Student: The target is a DUF3144 domain-containing protein from Alphaproteobacteria. Its site includes a lone histidine, on a helix beside a tyrosine and an arginine, and an 82-residue minibinder lies across it.

The target sequence is: MTEESDELTLNTQIANQFINIANSLISDGKPAMAIASGLRHASANFSAFAIASSQLTPPPLDTLNSEFNELFTYYFERHRENTPNDLGLEALIEKAKNEI

The starting binder is: SSLRERARRLTAILIELAAAGDKLEKRIKEKEEEIKKGPDDPYNNMQKAVLAKLKKQLELVIETFNEVAAKLEKVLEEMKKQ

Modelled complex:
């Protein structure tokens, strides 16, 4: 693994490829919560494979959970502040539909 | 008459829809520039889904505008018969 000072870390490059798939599934109409659940399922499966293949015992579950919690917190704050409330638009569309 | 009041309500709704459409067009343009200028990372990549949602909202506003405009046209035609 190259140092974090590289333009993109390998982990970030791989995560981007999975996000491309998630974006495509969103476009196909799949629910975001289902996509997130599928990503967690896949991550648990492959992480277990990699750890078992490396003969790491006991598996470092506390480290994996801490890493996920840090990433989730970082992305959640960014997404929460960048997600506009559009309830005004829904009300306007409903008002318009009621008049026609 | 009730037709006149309905025409006024439909006209006000058209004005609101036009303003919402203008706001959405501006936000779409800003989001497109944000994605283009941003780093190639998972957060910026997710913004493409946000952009797609904004474009769907604009389509809905345009469709609704056309429907309301068509209804207003019919109301105005009925007012001519009075």
């Amino acid at each position: 693994m190259t140092e974090e000072s590289d333009e993109l870390t390998l982990n970030t490059q791989i995560a981007n490829q999975f996000i491309n798939i998630a974006n495509s599934l969103i476009s196909d109409g799949k629910p975001a919560m289902a996509i997130a659940s599928g990503l967690r399922h896949a991550s648990a499966n492959f992480s277990a494979f990699a750890i078992a293949s490396s003969q790491l015992t006991p598996p470092p579950l506390d480290t994996l959970n801490s890493e996920f919690n840090e990433l989730f917190t970082y992305y959640f704050e960014r997404h929460r502040e960048n997600t506009p409330n559009d309830l005004g638009l829904e009300a306007l569309i409903e008002k318009a539909k009621n008049e026609i | 008459s009730s037709l006149r009041e309905r025409a006024r309500r439909l006209t006000a709704i058209l004005i609101e829809l036009a303003a919402a459409g203008d706001k959405l067009e501006k936000r779409i343009k800003e989001k497109e520039e944000e994605i283009k200028k941003g780093p190639d990372d998972p957060y910026n990549n997710m913004q493409k889904a946000v952009l797609a949602k904004l474009k769907k909202q604009l389509e809905l506003v345009i469709e609704t505008f056309n429907e309301v405009a068509a209804k207003l046209e019919k109301v105005l035609e009925e007012m001519k018969k009075q």

How do the two meet?

Tutor: The binder's first helix runs along target L92, K95, A96 and E99. Its second reaches from the area around target N16 and that histidine, H79, to L89, I93 and I100. All structures and binding outcomes here are computed from models, not measured. Each trial edits the baseline, the best binder so far.

Student: Is R6->K, in the first helix, predicted to impair binding?

Tutor: No, binding looks intact. Lysine keeps arginine's hydrogen bond to the backbone of target E99 and adds a salt bridge to that residue, with no evident benefit. The baseline keeps R6.

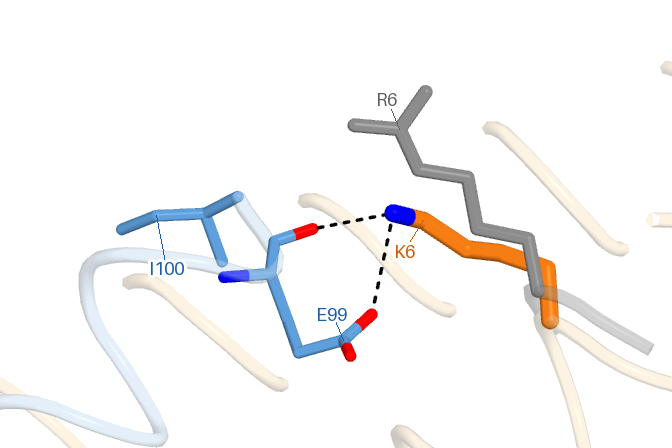
R6->K near target E99 and I100, with the old side chain gray, the new one orange and target residues blue. Throughout, dashed lines are the polar contacts of just the one model drawn; the text goes by what most predictions agree on, which may be fewer bonds.

Student: How would K71->Y, in the second helix, change the interaction?

Tutor: It likely wouldn't, by prediction. Tyrosine rests against target I100 as lysine does, while binder E67 loses touch with I100. K71 stays.

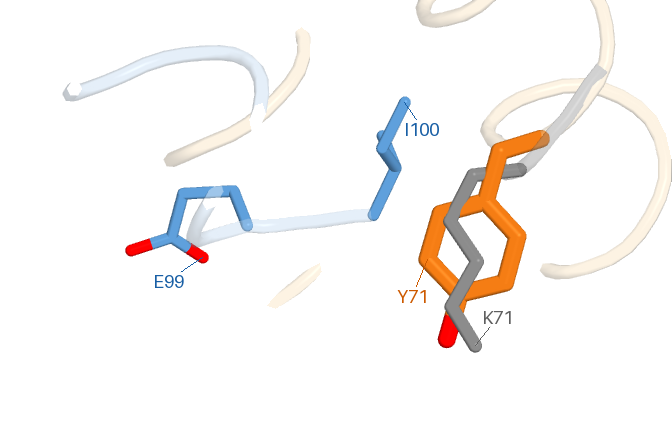
K71->Y with target E99 and I100.

Student: What would you anticipate from Q57->N, in the same helix?

Tutor: Essentially no predicted change. The shorter amide still touches target L89 but loses the hydrogen bond to D86, and binder P42 leaves target N16. That bond seems dispensable, though Q57 stays.

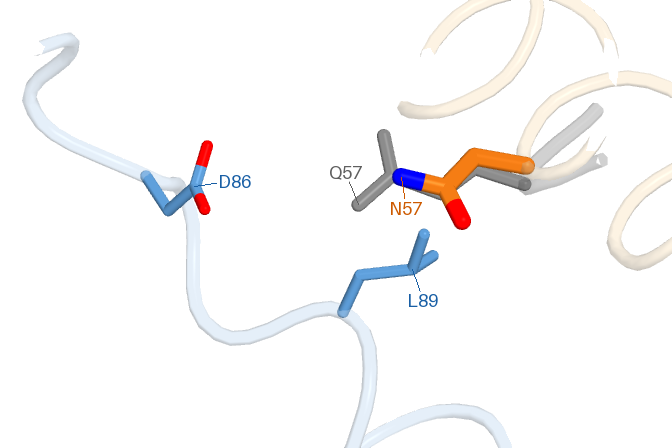
Q57->N with target D86 and L89.

Student: Rate V61->L, a turn further on, as positive, negative or null for affinity.

Tutor: Null, the predictions say. Both hydrophobic side chains lie against target L89, and binder T64 loses contact with target I93. The baseline is unchanged.

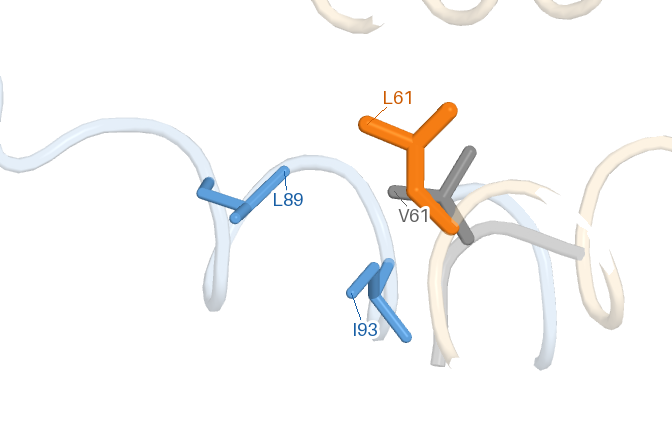
V61->L with target L89 and I93.

Student: Does T64->V impair binding?

Tutor: No, it is predicted to hold. Valine has threonine's shape and meets target I93 too, so the hydroxyl appears unnecessary. Far away, binder D40 loses a hydrogen bond to target N16. T64 stays.

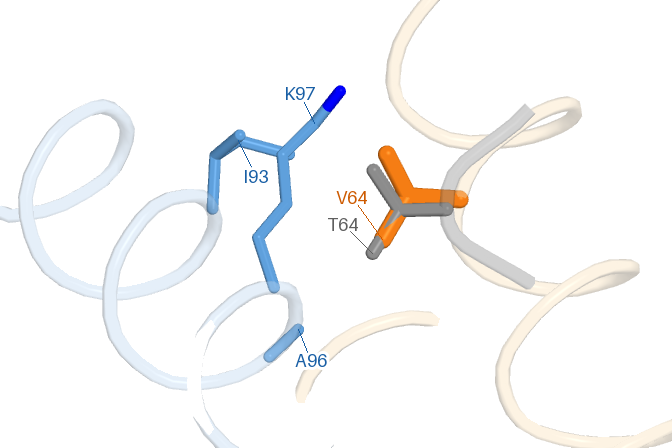
T64->V with target I93, A96 and K97.

Student: How would M46->T, early in the second helix, change the interaction?

Tutor: It is predicted to strengthen it greatly. Methionine touches target I19 and H79, and threonine only H79. But binder Q47 gains a hydrogen bond to H79, and binder A49 now meets target I26. Perhaps the shorter side chain lets this stretch settle closer. T46 enters the baseline.

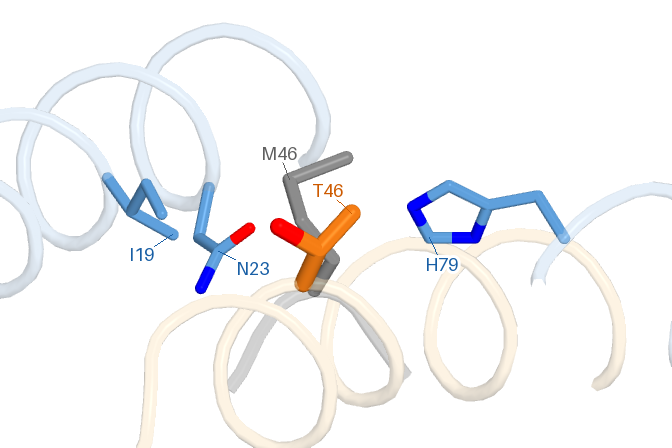
M46->T with target I19, N23 and H79.

Student: What would you expect from L17->Y, in the first helix?

Tutor: A large predicted decline. Leucine sits against target L92. Tyrosine keeps that contact, reaches A96, and hydrogen bonds to the backbone of L92 and I93. However, binder T64 loses target I93, and binder E67 loses its salt bridge to target K97. The ring may wedge the second helix away, so L17 stays.

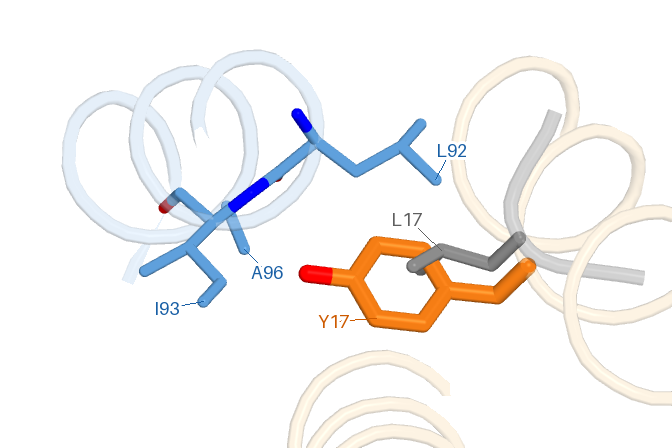
L17->Y with target L92, I93 and A96.

Student: Rate D40->L, in the loop between the helices.

Tutor: Strongly negative for predicted affinity. In this baseline, aspartate only grazes target T12 and N16, and leucine grazes T12. Yet the binder shifts, and its Y43 loses target R78 and N82. Binder K31 gains a hydrogen bond to N82, while binder E34 pairs with R78 but nears the like-charged target E81. D40 stays.

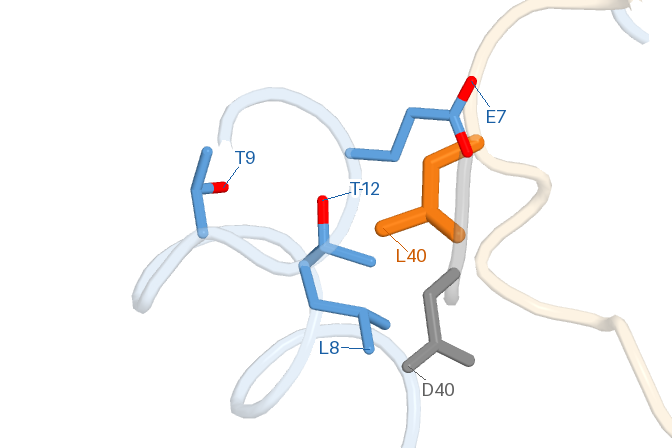
D40->L with target E7, L8, T9 and T12, the old binder laid onto the new pose.

Student: Does Y43->P, near the start of the second helix, impair binding?

Tutor: Yes, severely, in the model. Tyrosine lies against target Y75, R78 and H79, and hydrogen bonds to the R78 backbone and N82. Proline can do little of this and only brushes target I19 and N23. The binder moves, its P42 leaving target T12 and its N45 losing hydrogen bonds to target N16. New contacts from binder D41 to target R78 and binder V50 to target N82 don't compensate. Y43 stays.

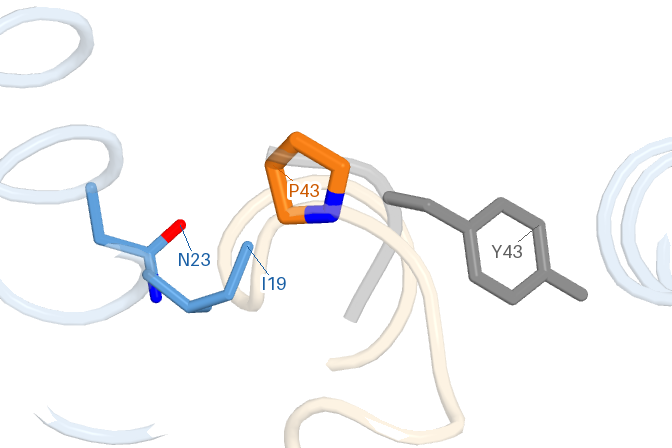
Y43->P with target I19 and N23, the old binder laid onto the new pose.

Student: How would Y43->I change the interaction?

Tutor: The prediction is that it weakens it, though less than proline does. Isoleucine touches target Y74, Y75 and R78, but misses H79 and makes neither hydrogen bond. Hydrophobic packing alone seems insufficient, and the edit is dropped.

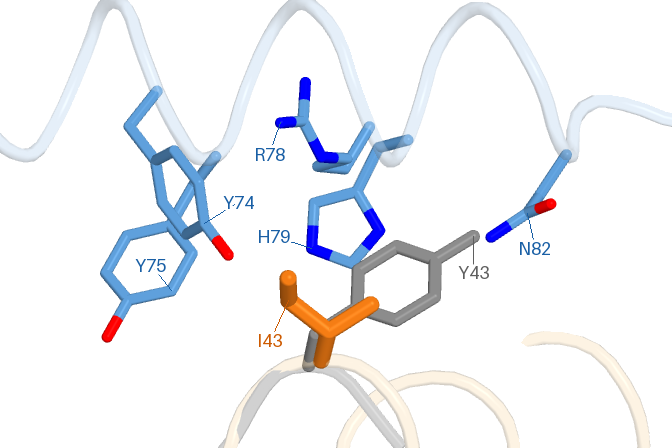
Y43->I with target Y74, Y75, R78, H79 and N82.

Student: And what would you anticipate from Y43->E?

Tutor: A clear predicted decline. Glutamate touches target Y75 and R78, forms a salt bridge with R78 and hydrogen bonds to Y74. Like the other replacements, it loses H79 and both original hydrogen bonds, suggesting that tyrosine's ring and reach matter more than a charge pair. Y43 remains.

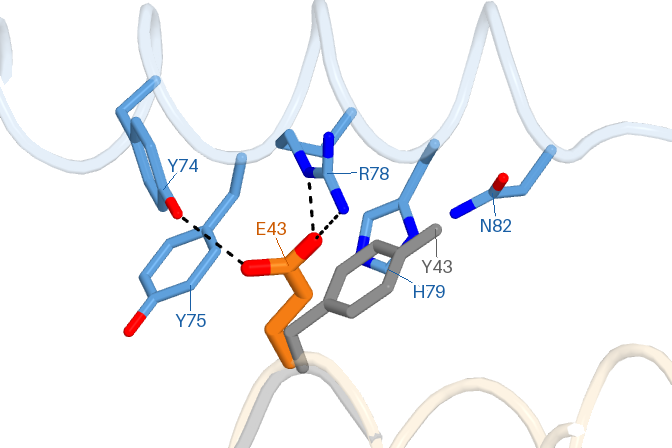
Y43->E with target Y74, Y75, R78, H79 and N82.

Student: Rate D40->H for affinity.

Tutor: Very negative, as computed. Histidine only skims target N16 and I19, and the binder shifts. Its P42 loses target T12 and N16, and its Y43 loses target Y75. Aspartate's faint contacts explain neither result at this position. It may shape the loop or stabilize the start of the helix, as aspartates often do. D40 is kept.

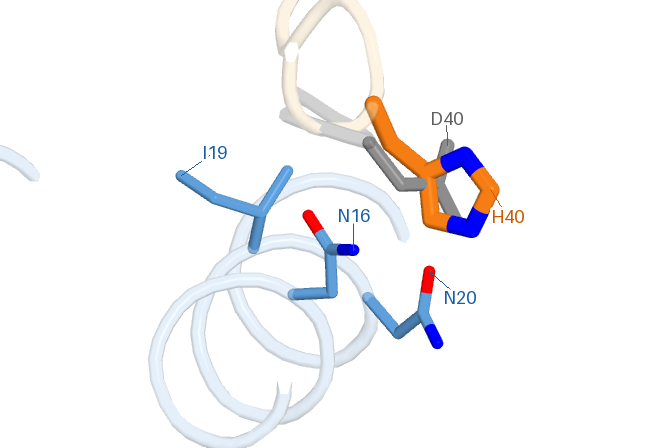
D40->H with target N16, I19 and N20, the old binder laid onto the new pose.

Student: Does K71->M impair binding?

Tutor: No, predicted binding is left intact. Methionine meets target I100 just as lysine and tyrosine do, so the charge seems unimportant. K71 stays.

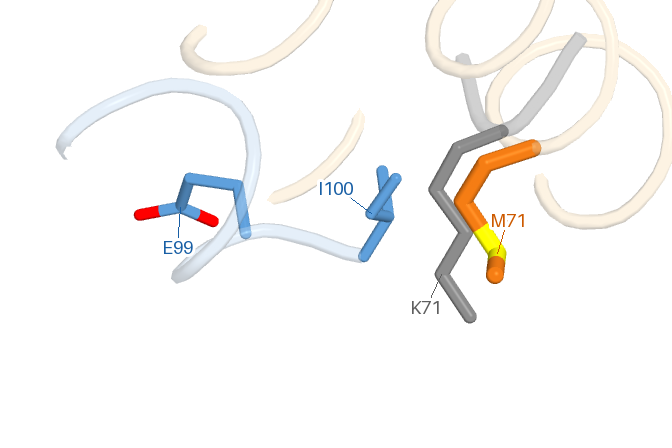
K71->M with target E99 and I100.

Student: How would K56->Q, midway along the second helix, change the interaction?

Tutor: It is expected to strengthen it. Lysine hardly reaches target S27, whereas glutamine hydrogen bonds to the backbone of target I26. Its amide plausibly suits an available carbonyl near the end of that target helix. Q56 joins T46 in the baseline.

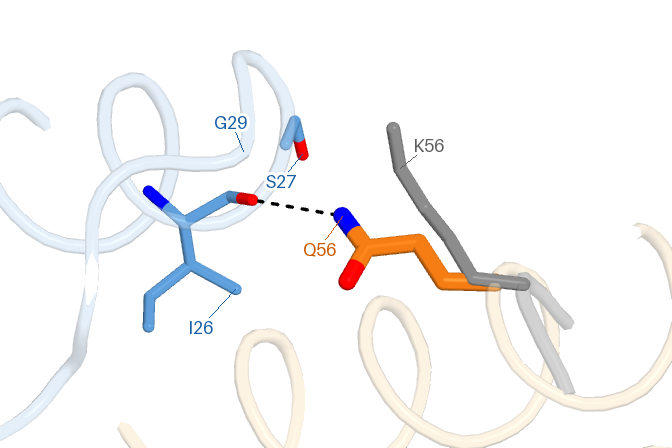
K56->Q with target I26, S27 and G29.

Student: What would you anticipate from A49->M, in the same helix?

Tutor: A decline in predicted binding. Methionine keeps alanine's contact with target I26 and adds N23, and binder D40, P42 and N45 gain contacts. But binder E34 and Q47 lose hydrogen bonds to target N82, and binder K53 leaves I26. The extra bulk may tilt the helix. A49 stays.

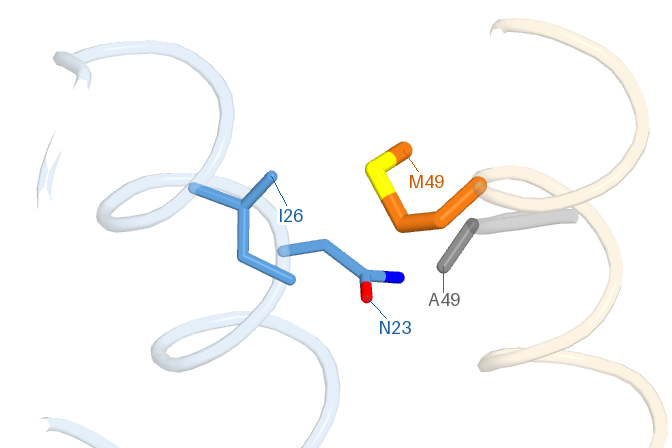
A49->M with target N23 and I26.

Student: Rate Q47->Y, next to the binder's T46.

Tutor: Sharply negative, by prediction. Glutamine hydrogen bonds to both target H79 and N82. Tyrosine bonds to and rests on N82 but loses H79. Binder L54 gains target P84, while binder E34 loses N82 and binder K53 and Q56 lose target I26. The ring probably fits poorly where a slim amide serves two partners. Q47 stays.

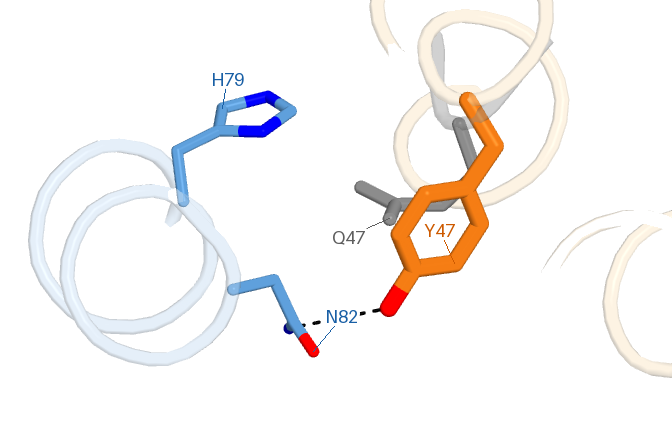
Q47->Y with target H79 and N82.

Student: Which design is best overall?

Tutor: The one with M46->T/K56->Q. It is predicted to bind far better than the start, with a confidently modelled interface.

Its sequence is: SSLRERARRLTAILIELAAAGDKLEKRIKEKEEEIKKGPDDPYNNTQKAVLAKLKQQLELVIETFNEVAAKLEKVLEEMKKQ

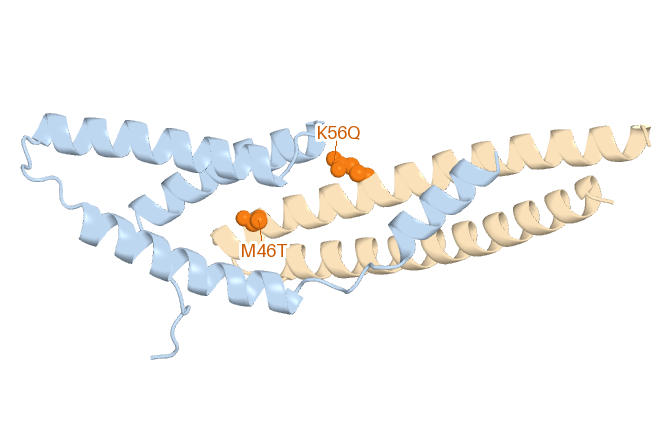
The final complex, target pale blue and binder pale orange, with the side chains changed by M46->T/K56->Q as orange spheres.

Student: So what does this target want from a binder?

Tutor: The predictions favor a close fit around target H79 and N82, with binder tyrosine at 43, a compact threonine at 46 and glutamine at 47. Toward target I26, they favor a small alanine at binder position 49 and glutamine at 56 to reach the backbone. They also favor keeping aspartate at binder position 40, and leucine at 17 against target L92.

Binder positions 6, 57, 61, 64 and 71 tolerate the substitutions tried, without predicted gain. The models disfavor replacing binder D40 or Y43, or adding bulk at 17, 47 or 49, where new local contacts come with losses elsewhere along the interface.